# Mutants of an antibody Fv against a Bacteroides universal stress protein

The target is a universal stress protein from Bacteroides, possibly a single domain of it.

Target sequence: METNEKLIAVVEIGGDKATQFWARADDLAQAYNEKSTDIVYSVKKLPDSDNLFHFFATSKEEMMQETLLECSREFLDKLLTLVPSECVRISVVGPKAG

Starting Fv, numbered sequentially along each chain: VH: QVQLQESGAEVMKPGASVKISCKATGYSITNHYMEWMKQRPGGGLEYIGEISLEYDYIYYNEKFKGKATFTADTSSNTAYMQLSSLTSEDSAVYYCAREDPFSAYWGQGTTLTVSS VL: DIELTQSPATLSVTPGDSVSLSCRASQSVAHGLHWYQQKSHEPPRLLIKYVSKSMSGIPSRFSGSGSGTDFTLSINSVETEDFGMYFCGQSGVVPSTFGGGTKLEIK

Modelled complex:
Amino acid sequence: METNEKLIAVVEIGGDKATQFWARADDLAQAYNEKSTDIVYSVKKLPDSDNLFHFFATSKEEMMQETLLECSREFLDKLLTLVPSECVRISVVGPKAG
Amino acid sequence: QVQLQESGAEVMKPGASVKISCKATGYSITNHYMEWMKQRPGGGLEYIGEISLEYDYIYYNEKFKGKATFTADTSSNTAYMQLSSLTSEDSAVYYCAREDPFSAYWGQGTTLTVSS
Amino acid sequence: DIELTQSPATLSVTPGDSVSLSCRASQSVAHGLHWYQQKSHEPPRLLIKYVSKSMSGIPSRFSGSGSGTDFTLSINSVETEDFGMYFCGQSGVVPSTFGGGTKLEIK
Repeated sequence: METNEKLIAVVEIGGDKATQFWARADDLAQAYNEKSTDIVYSVKKLPDSDNLFHFFATSKEEMMQETLLECSREFLDKLLTLVPSECVRISVVGPKAG
Repeated sequence: QVQLQESGAEVMKPGASVKISCKATGYSITNHYMEWMKQRPGGGLEYIGEISLEYDYIYYNEKFKGKATFTADTSSNTAYMQLSSLTSEDSAVYYCAREDPFSAYWGQGTTLTVSS
Repeated sequence: DIELTQSPATLSVTPGDSVSLSCRASQSVAHGLHWYQQKSHEPPRLLIKYVSKSMSGIPSRFSGSGSGTDFTLSINSVETEDFGMYFCGQSGVVPSTFGGGTKLEIK
């Protein structure tokens, strides 16, 4: 139902920190969403994986993936602080070539 | 103004296939996911899946794998869903939609009746 | 798949009453819970996305709250145009799923 959101990152959490990460990441997204009227962040937990998360950003005005990532850099950087950094593996999703 | 216009009602025989169209105006279908839903009378909504031309990505709910096929034609700005091997259980209203936290647009619905 | 259970199945109220509609998820969907209104022969109308974010043009009497598994849509001072079906939907855990609905009807 989040069909028109743009995927900005895939995050894999090592060790036993995944549940803690999900709760904190969701809280972080909601905190940003309360402060901003221009970009909404969300996280989806994938089926069959307790430690893999997809992060989405939706901008009020249409913007290119590169610009959306630049606007989201602070949010993405803060994701790395939610659990010990050695537990976090993040892959930022680049624009589709076209 | 963004608008999603679906094709008209269909009456089909069991075993046939049908292709429902969803023409978008006011934006390019290459820039947003398009999702498809099923609603039977008296029943709730079911999510069929989604297509993104931007990400070259299609997802089908397991319940609809082999039943539904999504395609799109960028020159006419139209998304399509084909339903195959129709049975009476496919009788429902089908919606295309584009939703995000700032906007939501739904087609008017396509009523499919499969007469046994 | 995440099962969403809405209660009550039917709410009978008089215009001016304030009501709360419940949606419970079989497991956490975090804040990925949305509320829809549907009137006869119309597509669903998205009221609230991500628990509490009201969509443009939605009257302020609609509000949402909750997190995890328990969610509430509140309608403060129901108006006659509010009668109809209300659905919750979730997108926190793939695949997206919908509740069975609550019918809001005039008493």

All structures here are computed, and every statement about binding is a prediction drawn from them, not a measurement.

## 1. Heavy-chain E99Q and light-chain Y50R

Heavy-chain Glu99, in CDR-H3, has no stable target contact, while light-chain Tyr50, in CDR-L2, lies against target Ser42 and hydrogen-bonds to it. The double mutant probably binds far less strongly than the parent, here the starting Fv.

No reliable binding mode emerges. Both mutations make the Fv more positive, which may suit it poorly beside a strand carrying target Lys44, but their effects cannot be separated.

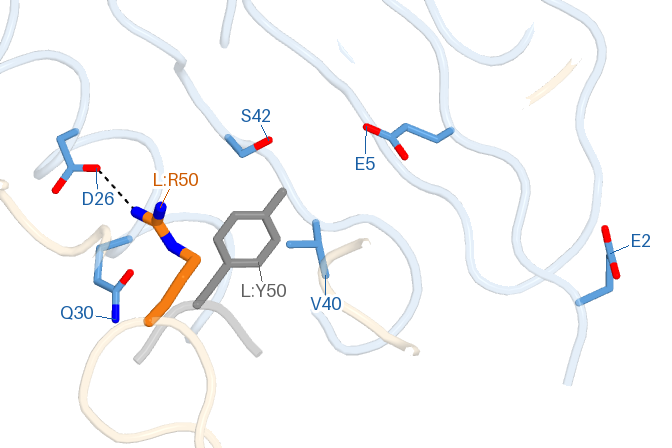
Light-chain Y50R with target Glu2, Glu5, Asp26, Gln30, Val40 and Ser42, showing the old side chain in gray, the new in orange and the target in blue. These views use one predicted model apiece and draw its polar contacts as dashes; the text goes by what most predictions agree on, which may be fewer bonds.

## 2. Heavy-chain E35N and light-chain V94L

Heavy-chain Glu35, in CDR-H1, makes no persistent target contact. Light-chain Val94, in CDR-L3, rests on target Leu46 and Pro47. The pair is a predicted improvement and becomes the parent.

Heavy-chain Asn35 likewise lacks a persistent contact, and light-chain Leu94 meets target Lys44 and Pro47. The longer leucine may reach the aliphatic stem of the lysine, although neither mutation can be credited alone.

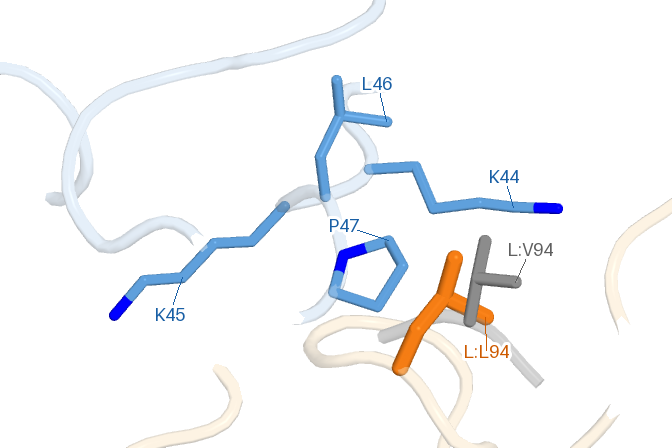
Light-chain V94L with target Lys44, Lys45, Leu46 and Pro47.

## 3. Heavy-chain H32Y

Heavy-chain His32, in CDR-H1, hydrogen-bonds to the backbone of target Thr3. In silico, H32Y should lower affinity sharply.

The Fv can no longer be placed with confidence. Tyrosine is longer and lacks the ring nitrogens, so it may be unable to reproduce that bond.

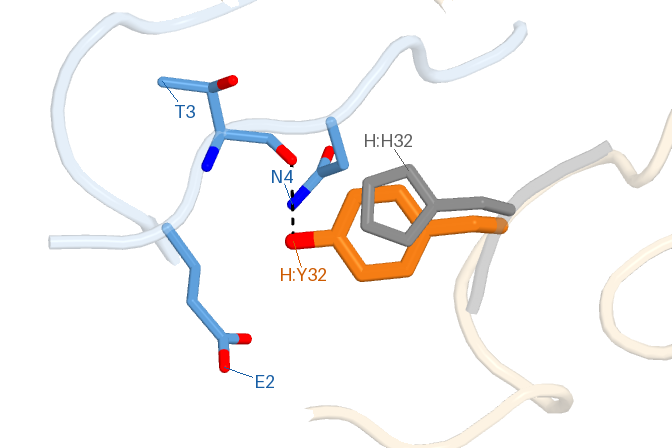
Heavy-chain H32Y with target Glu2, Thr3 and Asn4.

## 4. Light-chain H31R and K53Y

Light-chain His31, in CDR-L1, sits against helical target residues Asp26 and Gln30 and forms two hydrogen bonds with Asp26, one involving backbone. Light-chain Lys53, in CDR-L2, touches target Val40. This variant probably binds much less strongly.

Its orientation is uncertain. Arginine could pair with aspartate but may be too long for the histidine's site; the bulky tyrosine could equally be responsible.

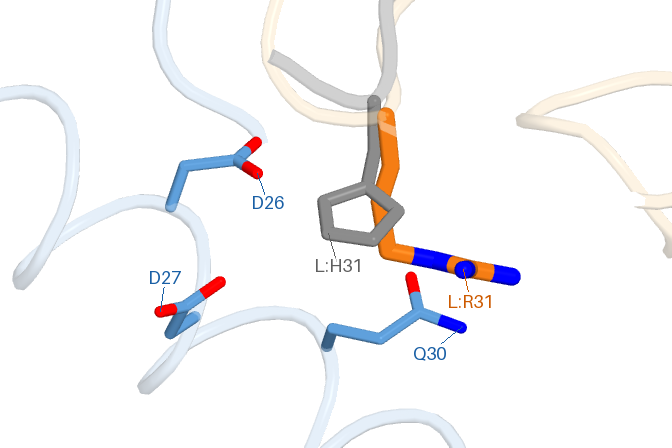
Light-chain H31R, superimposed on the parent's pose, with target Asp26, Asp27 and Gln30.

## 5. Heavy-chain Y59R

Heavy-chain Tyr59, in CDR-H2, lies against target Pro47. Y59R is predicted to be a large regression from the parent.

The arginine only grazes target Leu46, Pro47 and Asp48. Aromatic rings stack well on proline, and a flexible, charged side chain probably replaces that surface poorly, even near an aspartate.

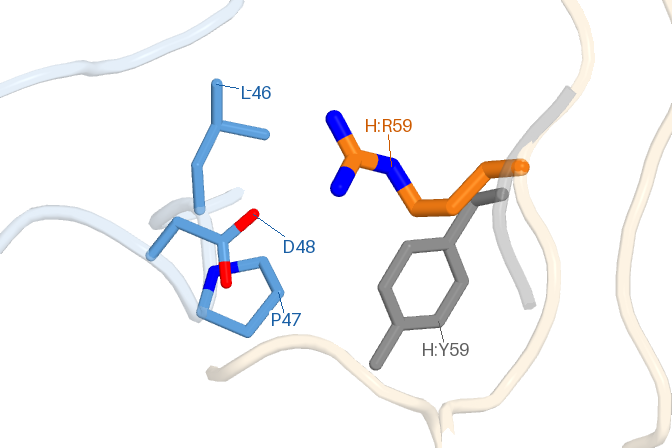
Heavy-chain Y59R with target Leu46, Pro47 and Asp48.

## 6. Heavy-chain F102L

Heavy-chain Phe102, in CDR-H3, nestles among target Thr3, Val40, Thr58, Ser59 and Lys60. By calculation, F102L should reduce affinity greatly.

The model yields no dependable complex. Leucine is hydrophobic too, so the site appears to need the size or flat shape of the ring.

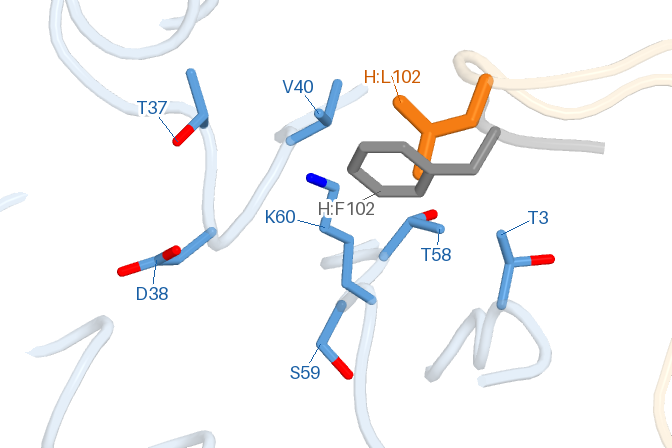
Heavy-chain F102L with target Thr3, Thr37, Asp38, Val40, Thr58, Ser59 and Lys60.

## 7. Heavy-chain G26F and light-chain S28G

Heavy-chain Gly26, in CDR-H1, brushes target Glu2, and light-chain Ser28, in CDR-L1, brushes target Trp22. The double mutant probably binds far more weakly.

Its placement is unresolved, which such marginal contacts do not explain. Removing one glycine and introducing another might alter either loop's conformation.

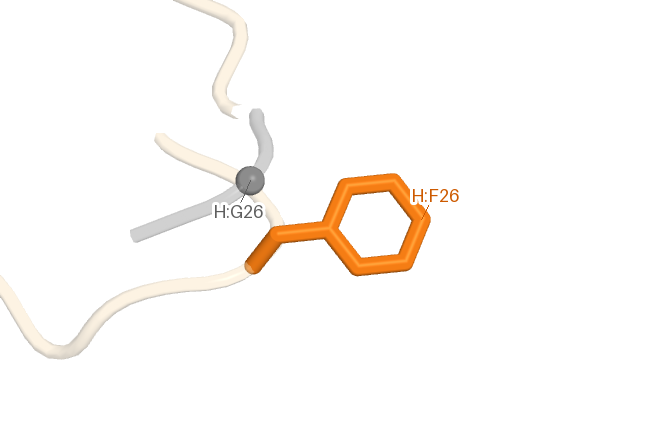
Heavy-chain G26F, with no target residue near enough to be drawn.

## 8. Heavy-chain Y27N

Heavy-chain Tyr27, in CDR-H1, makes only glancing contact with target Glu2. Against the parent, Y27N is a major predicted setback.

The asparagine actually contacts Glu2 more fully, so the contacts do not account for the loss. An aromatic residue here often supports the fold of CDR-H1, and that support may be missing.

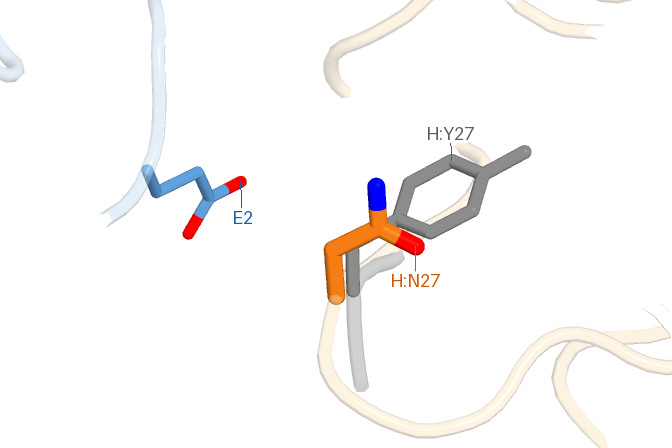
Heavy-chain Y27N with target Glu2.

## 9. Light-chain A30G

Light-chain Ala30, in CDR-L1, rests against target Trp22 and Asp26. In silico, A30G should raise affinity, and the mutant becomes the parent.

The glycine only skims those residues, but heavy-chain Tyr55 gains contact with target Val93, and heavy-chain Tyr57 with target His54. Losing the methyl group may let the Fv settle so that the distant CDR-H2 engages more closely.

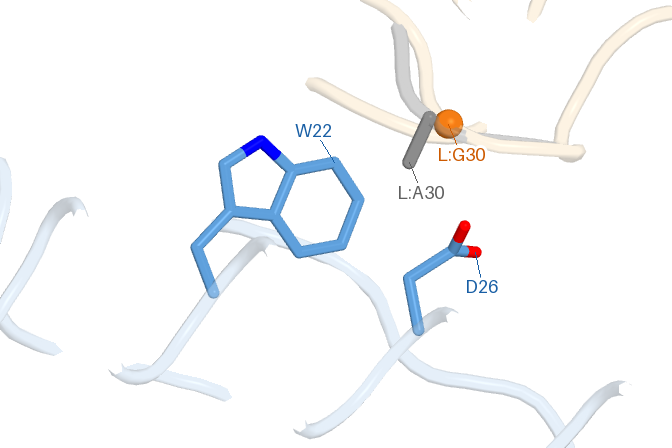
Light-chain A30G with target Trp22 and Asp26.

## 10. Heavy-chain D100S and light-chain V93Y

Heavy-chain Asp100, in CDR-H3, hydrogen-bonds to target Thr3 and touches Glu5 and Thr58. Light-chain Val93, in CDR-L3, contacts target Trp22 and Lys45. This variant probably binds much less tightly.

No trustworthy pose remains. Serine may be too short to keep the hydrogen bond, or tyrosine too large for the valine's space; the two possibilities are not distinguished.

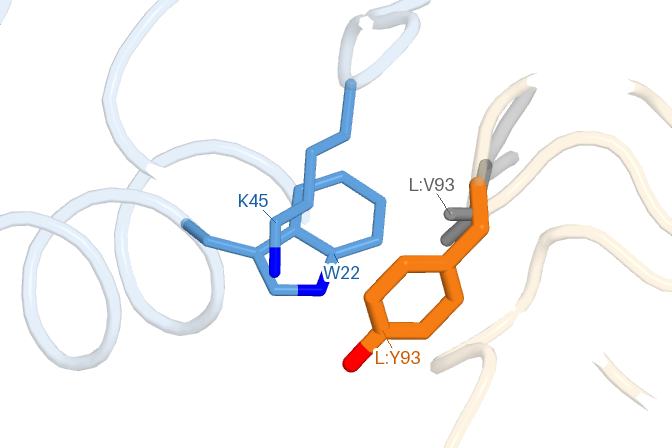
Light-chain V93Y, superimposed on the parent's pose, with target Trp22 and Lys45.

## 11. Heavy-chain S103G

Heavy-chain Ser103, in CDR-H3, lightly contacts target Thr3. S103G is a predicted regression from the parent.

The glycine remains in light contact, and heavy-chain His32 gains a contact with target Asn4, so the decline has no evident source at the interface. Glycine may loosen the loop immediately after heavy-chain Phe102.

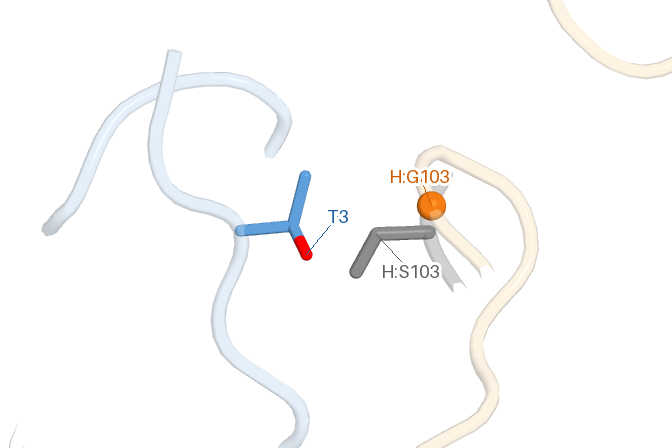
Heavy-chain S103G with target Thr3.

## 12. Light-chain Y50L

Light-chain Tyr50 now lies against target Val40 and Ser42, hydrogen-bonding to the latter. By calculation, Y50L should increase affinity, and it is carried forward.

The leucine keeps only the packing against Ser42, so the hydrogen bond appears dispensable. A smaller, uncharged side chain may fit this strand better, consistent with the poor showing of the arginine-containing double mutant, although the contacts alone do not explain the gain.

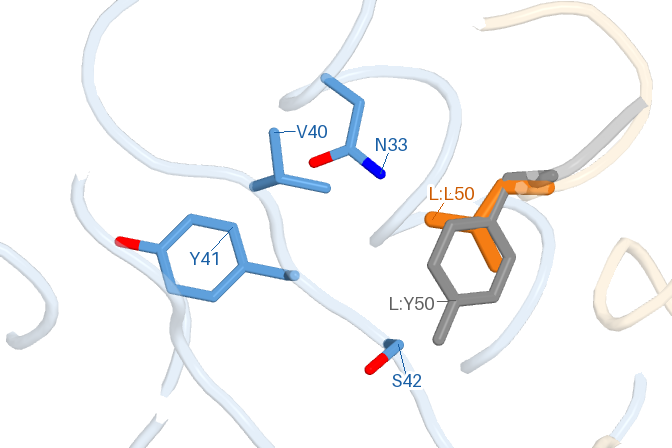
Light-chain Y50L with target Asn33, Val40, Tyr41 and Ser42.

## 13. Heavy-chain F102T

Heavy-chain Phe102 still contacts target Thr3, Val40, Thr58, Ser59 and Lys60. The F102T variant probably binds far less strongly.

As with leucine, the docking becomes uncertain. Threonine is smaller still and partly polar, strengthening the inference that the site needs a large ring to fill it.

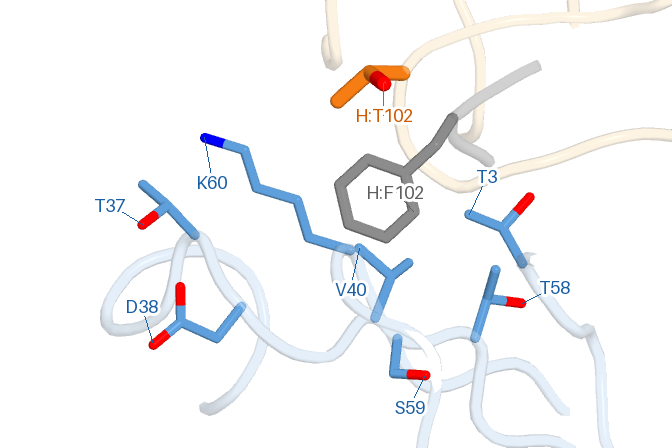
Heavy-chain F102T with target Thr3, Thr37, Asp38, Val40, Thr58, Ser59 and Lys60.

## 14. Heavy-chain E50A and light-chain S91Q

Heavy-chain Glu50, in CDR-H2, forms a salt bridge with target Lys44, which light-chain Ser91, in CDR-L3, only grazes. The pair marks a steep predicted decline from the parent.

No reliable arrangement is found. Alanine cannot balance the lysine's charge, and glutamine may crowd it; either or both could matter.

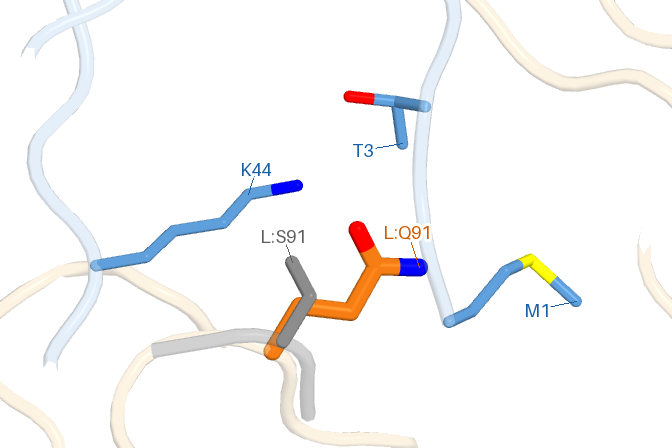
Light-chain S91Q with target Met1, Thr3 and Lys44.

## 15. Light-chain L94K

In the current parent, light-chain Leu94 contacts target Lys44, Leu46 and Pro47 and shares a backbone hydrogen bond with Lys45. In silico, L94K should lower affinity substantially.

The complex loses its well-defined pose. Valine and leucine both offer this loop a nonpolar surface, whereas lysine probably brings an unfavorable charge close to target Lys44 and Lys45.

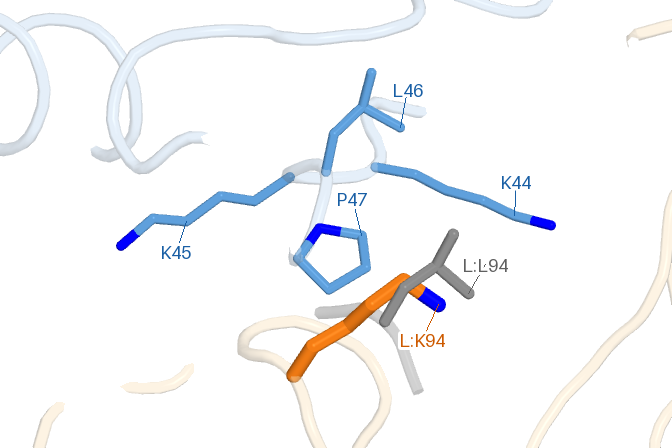
Light-chain L94K with target Lys44, Lys45, Leu46 and Pro47.

## The best design and what the target favors

The best design is mutant 12, which carries heavy-chain E35N and light-chain A30G, Y50L and V94L. It is predicted to bind far better than the starting Fv, with a confidently modelled interface.

Final sequence: VH: QVQLQESGAEVMKPGASVKISCKATGYSITNHYMNWMKQRPGGGLEYIGEISLEYDYIYYNEKFKGKATFTADTSSNTAYMQLSSLTSEDSAVYYCAREDPFSAYWGQGTTLTVSS VL: DIELTQSPATLSVTPGDSVSLSCRASQSVGHGLHWYQQKSHEPPRLLIKLVSKSMSGIPSRFSGSGSGTDFTLSINSVETEDFGMYFCGQSGVLPSTFGGGTKLEIK

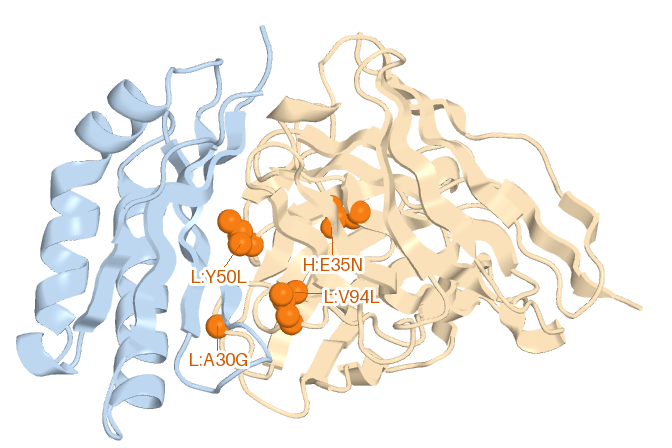
The final complex, with the target in pale blue, the Fv in pale orange and side chains that differ from the start as orange spheres.

The predictions favor aromatic rings at heavy-chain position 102, beside target Val40 and Thr58 to Lys60, and at heavy-chain position 59, against target Pro47. They favor leucine at light-chain position 50, on target Ser42, a nonpolar residue at light-chain position 94, and glycine at light-chain position 30, facing the target helix.

Polar contacts surround this packing. Heavy-chain Glu50, Glu54 and Asp56 pair with target Lys44, Lys6 and Lys96, respectively, and heavy-chain Arg98 pairs with target Glu2. Heavy-chain Asp100 and Ser103 hydrogen-bond to target Thr3, and light-chain His31 to target Asp26. Most of these residues are untested individually, so the case for keeping them rests largely on the modelled structure.

The predictions disfavor shrinking heavy-chain Phe102, placing positive charge against the target's Lys44 to Pro47 segment, and the substitutions tried at heavy-chain Tyr27, His32 and Ser103. Contacts alone are an incomplete guide: two favored mutations give up local interactions, while some disfavored ones affect residues that scarcely reach the target.